# Fitting a minibinder to 5-hydroxyisourate hydrolase

A loop tyrosine stands out at this site on 5-hydroxyisourate hydrolase from Alphaproteobacteria, offering both a ring to lean against and a hydroxyl for hydrogen bonding. Several side chains of a 66-residue minibinder gather around it. All structures and binding outcomes here are computed, not measured.

Target sequence: MAEGRLTTHVLDTARGMPAAGVKIMLYRISGQSHRKIAEVVTNADGRTDAPLLAGAKLTTGSYELVFGAGDYLRASGQAGEGVLFLDEIPIRFGVPDAGAHYHVPLLISPFAYSTYRGS

Starting binder: SKEFKKELLDILKEAMKNTNDEPLIRVSKYVLDEFFEFWEEGMYTKEQVKEDFKEQLEVLKEMRNQ

That tyrosine is target Y116. The binder meets it and its surroundings with helix 2, helix 3 and the loop between them. Every substitution is made in the binder and judged against the baseline, the best design so far.

## Trial 1

Binder R26, in helix 2, hydrogen-bonds to the backbone of target R15 and G16. Does R26H improve, impair or maintain binding?

Prediction: It likely maintains binding, and the baseline stays. Histidine keeps the bond to target G16, suggesting that the bond to R15 is dispensable.

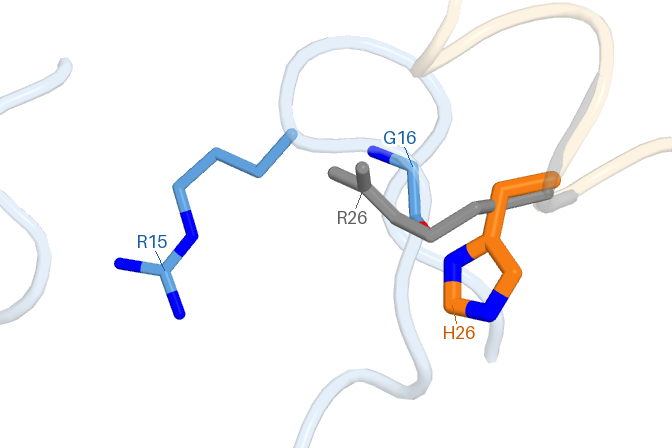
R26H beside target R15 and G16, with the old side chain gray, the new one orange and target residues blue. Dashes in these pictures mark polar contacts in a single prediction; the text counts only contacts that most of the models share.

## Trial 2

In helix 3, binder V49 makes no lasting target contact, while Q56 rests on target Y116. How do V49A and Q56F together affect binding strength?

Prediction: Computed strength is about the same, so neither is kept. Phenylalanine spreads over target L107, S114 and Y116, but binder L60 leaves target T13. Gains and losses may offset each other.

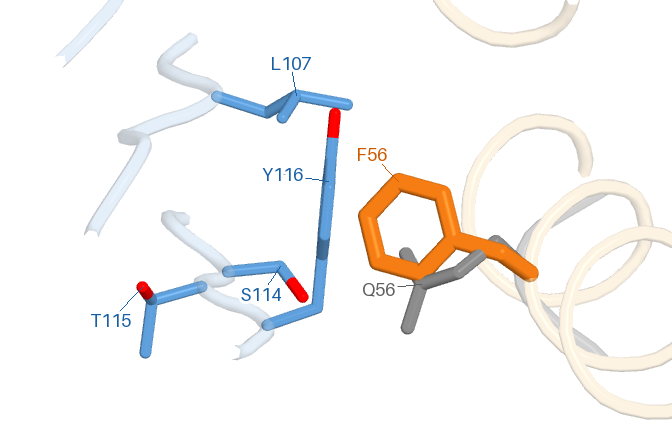
Q56F with target L107, S114, T115 and Y116.

## Trial 3

In helix 2, binder P23 grazes target A14, R15 and G16, and binder Y30 lies against target L11 and P18. Do P23T and Y30L make a better or a worse binder?

Prediction: Neither; modelled binding stays comparable, and the baseline stands. Threonine meets target R15, and leucine covers target L11 and M17. Binder V27 loses target L11, so the nonpolar contact seems mainly rearranged.

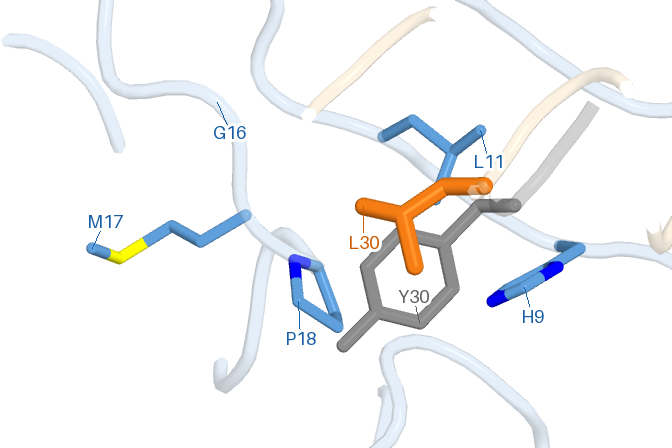
Y30L with target L11, M17 and P18.

## Trial 4

Binder P23 skims target A14 to G16. Binder E34, also in helix 2, hydrogen-bonds to target H9, H103 and Y116. True or false: P23D with E34Y strengthens binding.

Prediction: False; binding is expected to weaken, and both are dropped. The binder cannot be placed reliably, so no contacts explain the result. A bulky, neutral ring may be a poor replacement for a carboxylate among these polar groups.

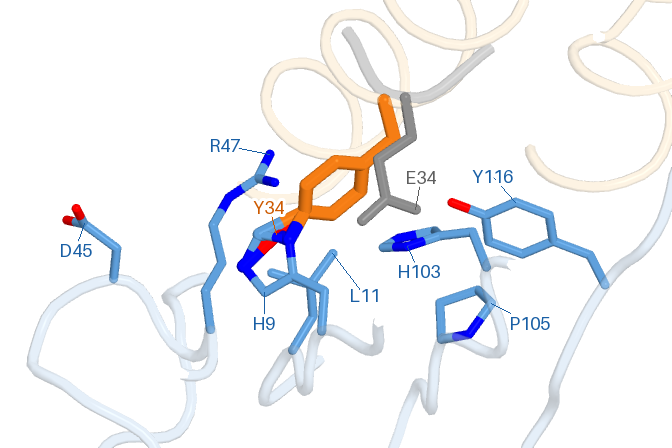
E34Y with target H9, R47, H103 and Y116.

## Trial 5

Binder V31, in helix 2, touches target Y116. Binder M63, in helix 3, nestles among target T13, L107, I108, A112 and Y113. Do V31F and M63R hold the target more firmly than the baseline does?

Prediction: No, less firmly in the model, so the baseline stays. The resulting pose is uncertain. Arginine may bring charge into a largely nonpolar patch, or phenylalanine may crowd target Y116.

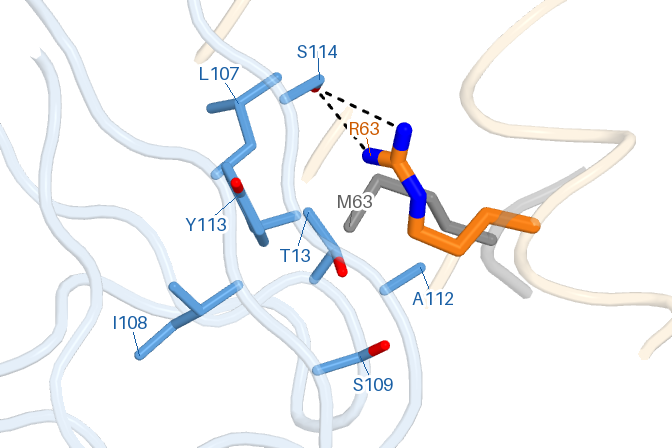
M63R with target T13, L107, I108, A112 and Y113.

## Trial 6

Binder R26 bonds to the target backbone at R15 and G16, and binder F35, in helix 2, leans on target Y116. Are R26Q and F35Y likely to make the binder stickier?

Prediction: No, likely unchanged, and neither is adopted. Glutamine touches target G16 without the backbone bonds, while tyrosine stays on target Y116. The bonds from binder R26 again appear to count for little.

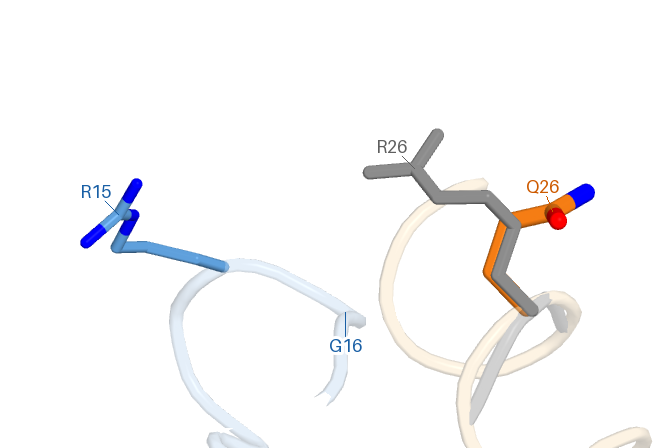
R26Q beside target R15 and G16.

## Trial 7

Binder E37, in helix 2, only brushes target R47, while binder R26 still bonds to target R15 and G16. Does pairing R26Q with E37Y improve, impair or maintain binding?

Prediction: It likely maintains binding, leaving the baseline in place. Glutamine again rests on target G16, and tyrosine gains contact and a hydrogen bond with target H101. That bond may do little more than replace one with water.

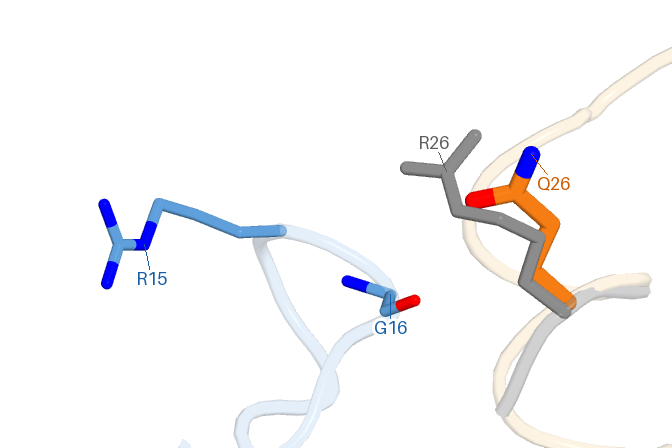
R26Q with target R15 and G16.

## Trial 8

Binder Y30 covers target L11 and P18, and binder E34 bonds to target H9, H103 and Y116. What is the impact of Y30L with E34D on binding strength?

Prediction: Computed strength increases, and this becomes the baseline. Leucine contacts target L11, M17 and P18. Aspartate keeps the hydrogen bonds and adds a salt bridge to target R47.

The shorter acid plausibly fits this polar cluster better. Y30L brought no gain in trial 3, but it had a different partner there, so neither substitution can take sole credit.

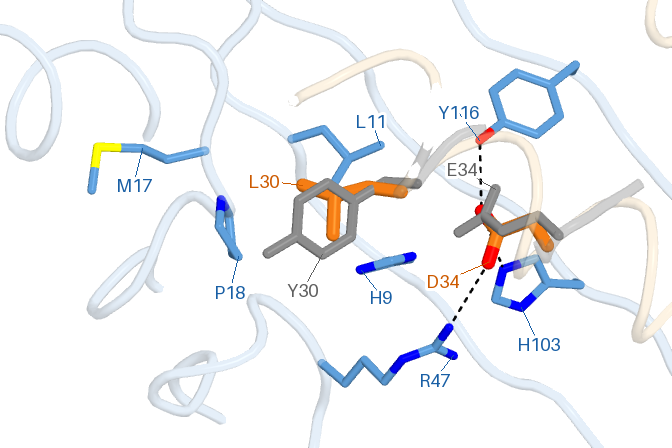
E34D and Y30L with target H9, L11, M17, P18, R47, H103 and Y116.

## Trial 9

Binder V27, in helix 2, sits against target L11, T13 and G16. Binder D34 engages target H9, R47, H103 and Y116. Would you expect a better or a worse binder from V27Y and D34W?

Prediction: A far worse binder in the model, and both are discarded. No dependable pose emerges. Large rings probably overfill spaces suited to small residues, and tryptophan cannot supply the salt bridge.

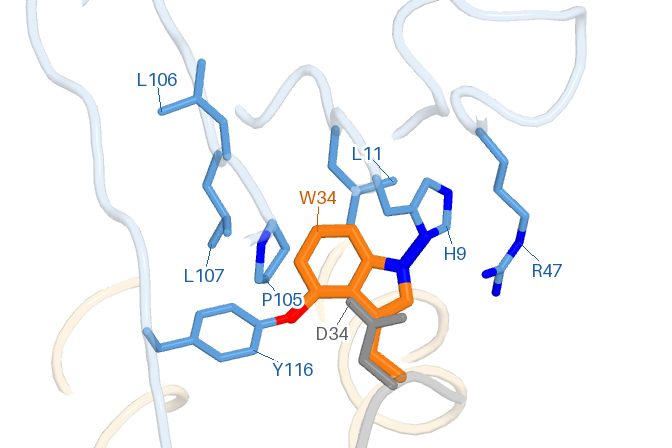
D34W with target H9, L11, R47 and Y116.

## Trial 10

Binder F35 contacts target Y116, and binder M63 contacts target T13, L107, A112 and Y113. True or false: F35V with M63Y strengthens binding.

Prediction: False; modelled binding gets weaker, and the baseline holds. Valine scarcely reaches target Y116. Tyrosine keeps target T13 and A112 and hydrogen-bonds to S114, but loses L107 and Y113. The new bond apparently cannot repay the lost packing.

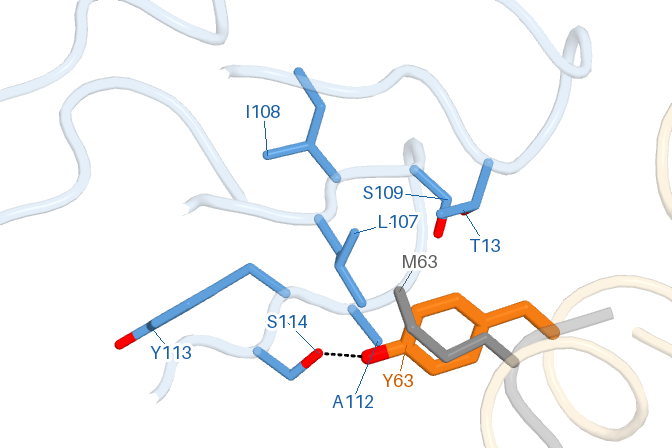
M63Y with target T13, L107, A112, Y113 and S114.

## Trial 11

Binder F35 rests on target Y116. In the binder's loop, Y44 bonds to the backbone of target R117 and touches G118. Do F35Y and Y44K leave the target more firmly bound?

Prediction: Yes, more firmly by computation, and both enter the baseline. Binder Y35 stays on target Y116, while lysine keeps the bond to target R117 but loses G118. These contacts do not explain the gain or show which substitution supplies it.

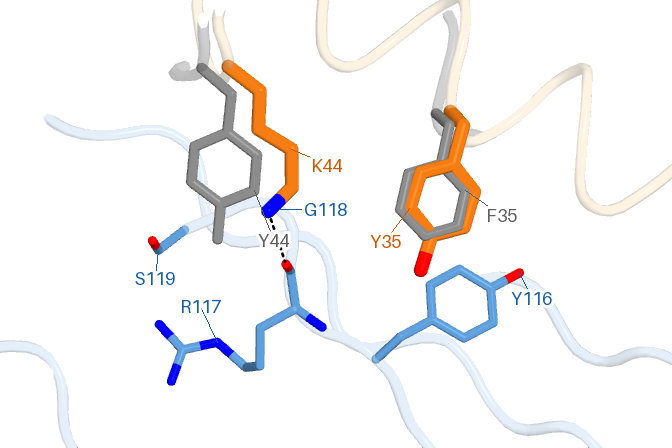
Y44K and F35Y with target Y116, R117, G118 and S119.

## Trial 12

Binder K44 hydrogen-bonds to the backbone of target R117. Is K44M likely to make the binder stickier?

Prediction: No, likely unchanged, so lysine stays. Methionine exchanges the bond for contact with target G118, suggesting that this position requires neither a positive charge nor that bond.

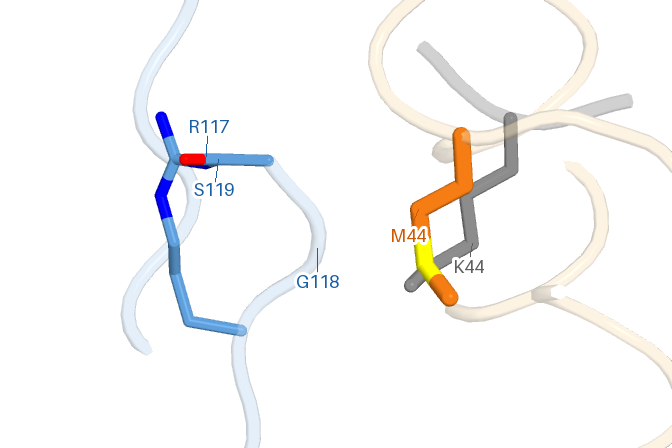
K44M with target R117, G118 and S119.

## Trial 13

Binder K2, in helix 1, has no persistent target contact, and binder Q56 lies against target Y116. Do K2N and Q56P improve, impair or maintain binding?

Prediction: They likely improve it, and both are carried forward. Proline still touches target Y116, and asparagine makes no stable contact. Binder F38 and K44 now reach target S119, and K44 bonds to the backbone of target G118. Among the losses, binder D34 gives up its hydrogen bond to target Y116.

Proline constrains the backbone and may adjust helix 3 so that the binder settles against the target's terminal loop, though a contribution from K2N cannot be excluded.

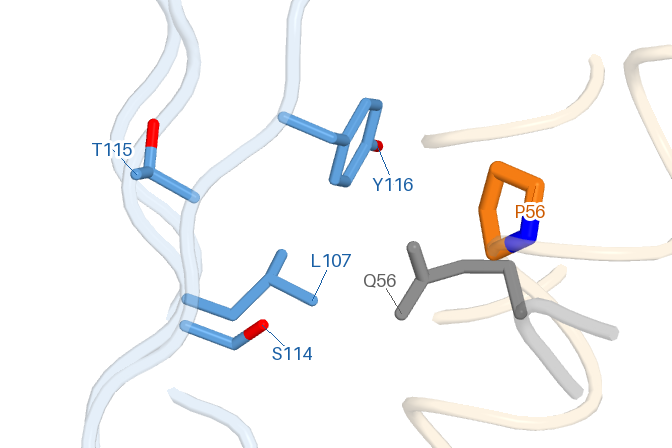
Q56P with target L107, S114, T115 and Y116.

## Trial 14

Binder F38, in helix 2, spans target H103, G118 and S119. Binder M63 meets target T13, L107, I108, A112 and Y113. How do F38L and M63L affect binding strength?

Prediction: Expected strength decreases, and neither is kept. Binder L38 retains only target S119, and binder L63 only target L107. Both remain hydrophobic, so reach and shape probably matter at one or both positions.

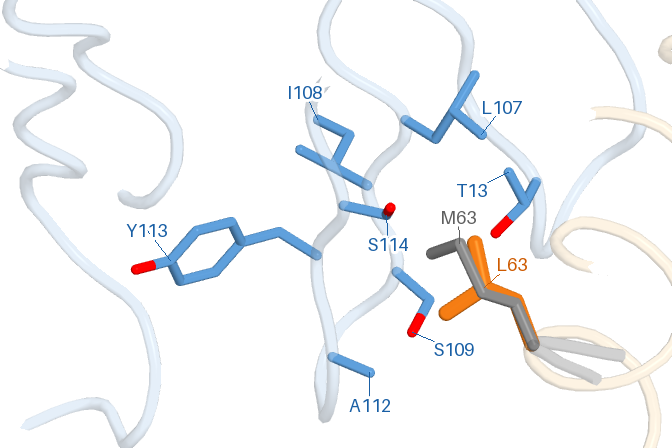
M63L with target T13, L107, I108, A112 and Y113.

## Trial 15

Binder L30 contacts target L11, M17 and P18, and binder P56 touches target Y116. Does restoring the starting residues, through L30Y and P56Q, give a better or a worse binder?

Prediction: A worse binder by computation, so L30 and P56 stay. Tyrosine misses target M17. Glutamine still touches target Y116, but the contacts gained with target G118 and S119 in trial 13 disappear. This fits a positioning role for proline, although the two reversions are not separated.

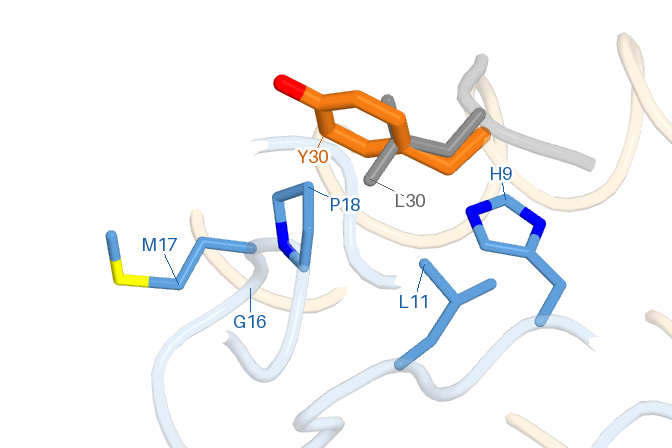
L30Y with target L11, M17 and P18.

## Trial 16

Binder V59, in helix 3, makes only glancing contact with target L107 and S114. True or false: V59I strengthens binding.

Prediction: True, modelled binding improves, and V59I joins the baseline. Isoleucine reaches target Y116, and binder Y35 gains target G118, although binder L60 loses target T13. This lone substitution earns the credit, probably because its extra carbon fills a gap beside the target's ring.

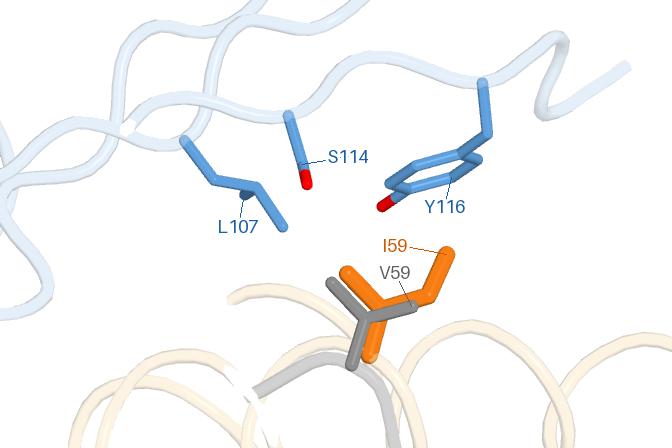
V59I with target L107, S114 and Y116.

## Trial 17

Binder F38 covers target H103, G118 and S119, while binder M63 sits among target T13, L107, I108, A112 and Y113. Do F38Y and M63T grip the target more firmly than the baseline does?

Prediction: No, far less firmly in the model, and both are rejected. Tyrosine preserves the ring's contacts, but threonine reaches only target T13, and binder Y35 loses target G118. Vacating the nonpolar patch is the likelier cause, though M63T is not tested alone.

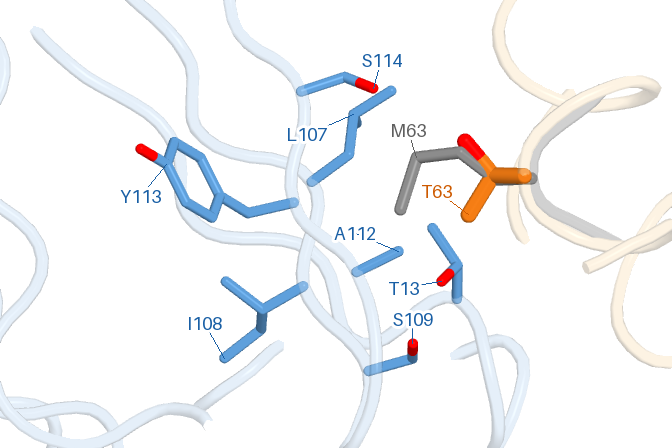
M63T with target T13, L107, I108, A112 and Y113.

## What this target wants from a binder

The best design comes from trial 16 and carries K2N, Y30L, E34D, F35Y, Y44K, Q56P and V59I. It is predicted to bind far better than the start, with a confidently modelled interface.

Final binder: SNEFKKELLDILKEAMKNTNDEPLIRVSKLVLDDYFEFWEEGMKTKEQVKEDFKEPLEILKEMRNQ

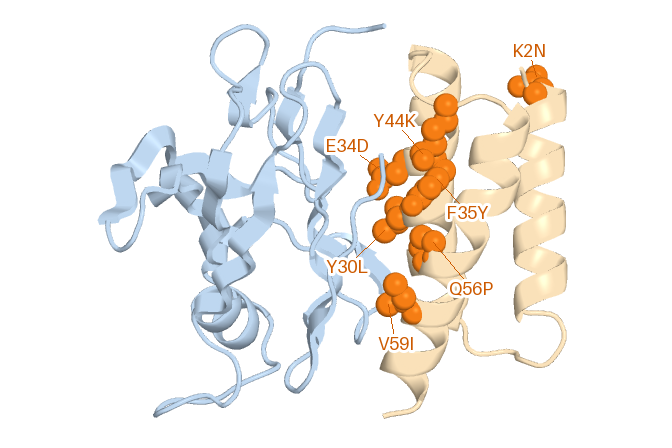
The whole final complex, with the target pale blue, the binder pale orange and side chains that differ from the start as orange spheres.

The predictions favor a short acid at binder position 34, facing target H9, H103 and R47, and a long, flexible, nonpolar methionine at binder position 63, facing the patch around target L107 and A112. They also favor modest hydrophobic side chains, binder V27 and L30, over target L11. Binder Y35, P56 and I59 surround target Y116 with aromatic and aliphatic surface, while the ring of binder F38 reaches from target H103 to the terminal loop. Binder positions 26, 37 and 44 appear more tolerant.

The predictions argue against large rings at binder positions 27, 31 and 34, smaller aliphatic residues at 35 and 38, and charged, aromatic or shorter branched replacements for M63. Each of these warnings rests on paired substitutions, with the most consistent evidence at positions 34 and 63.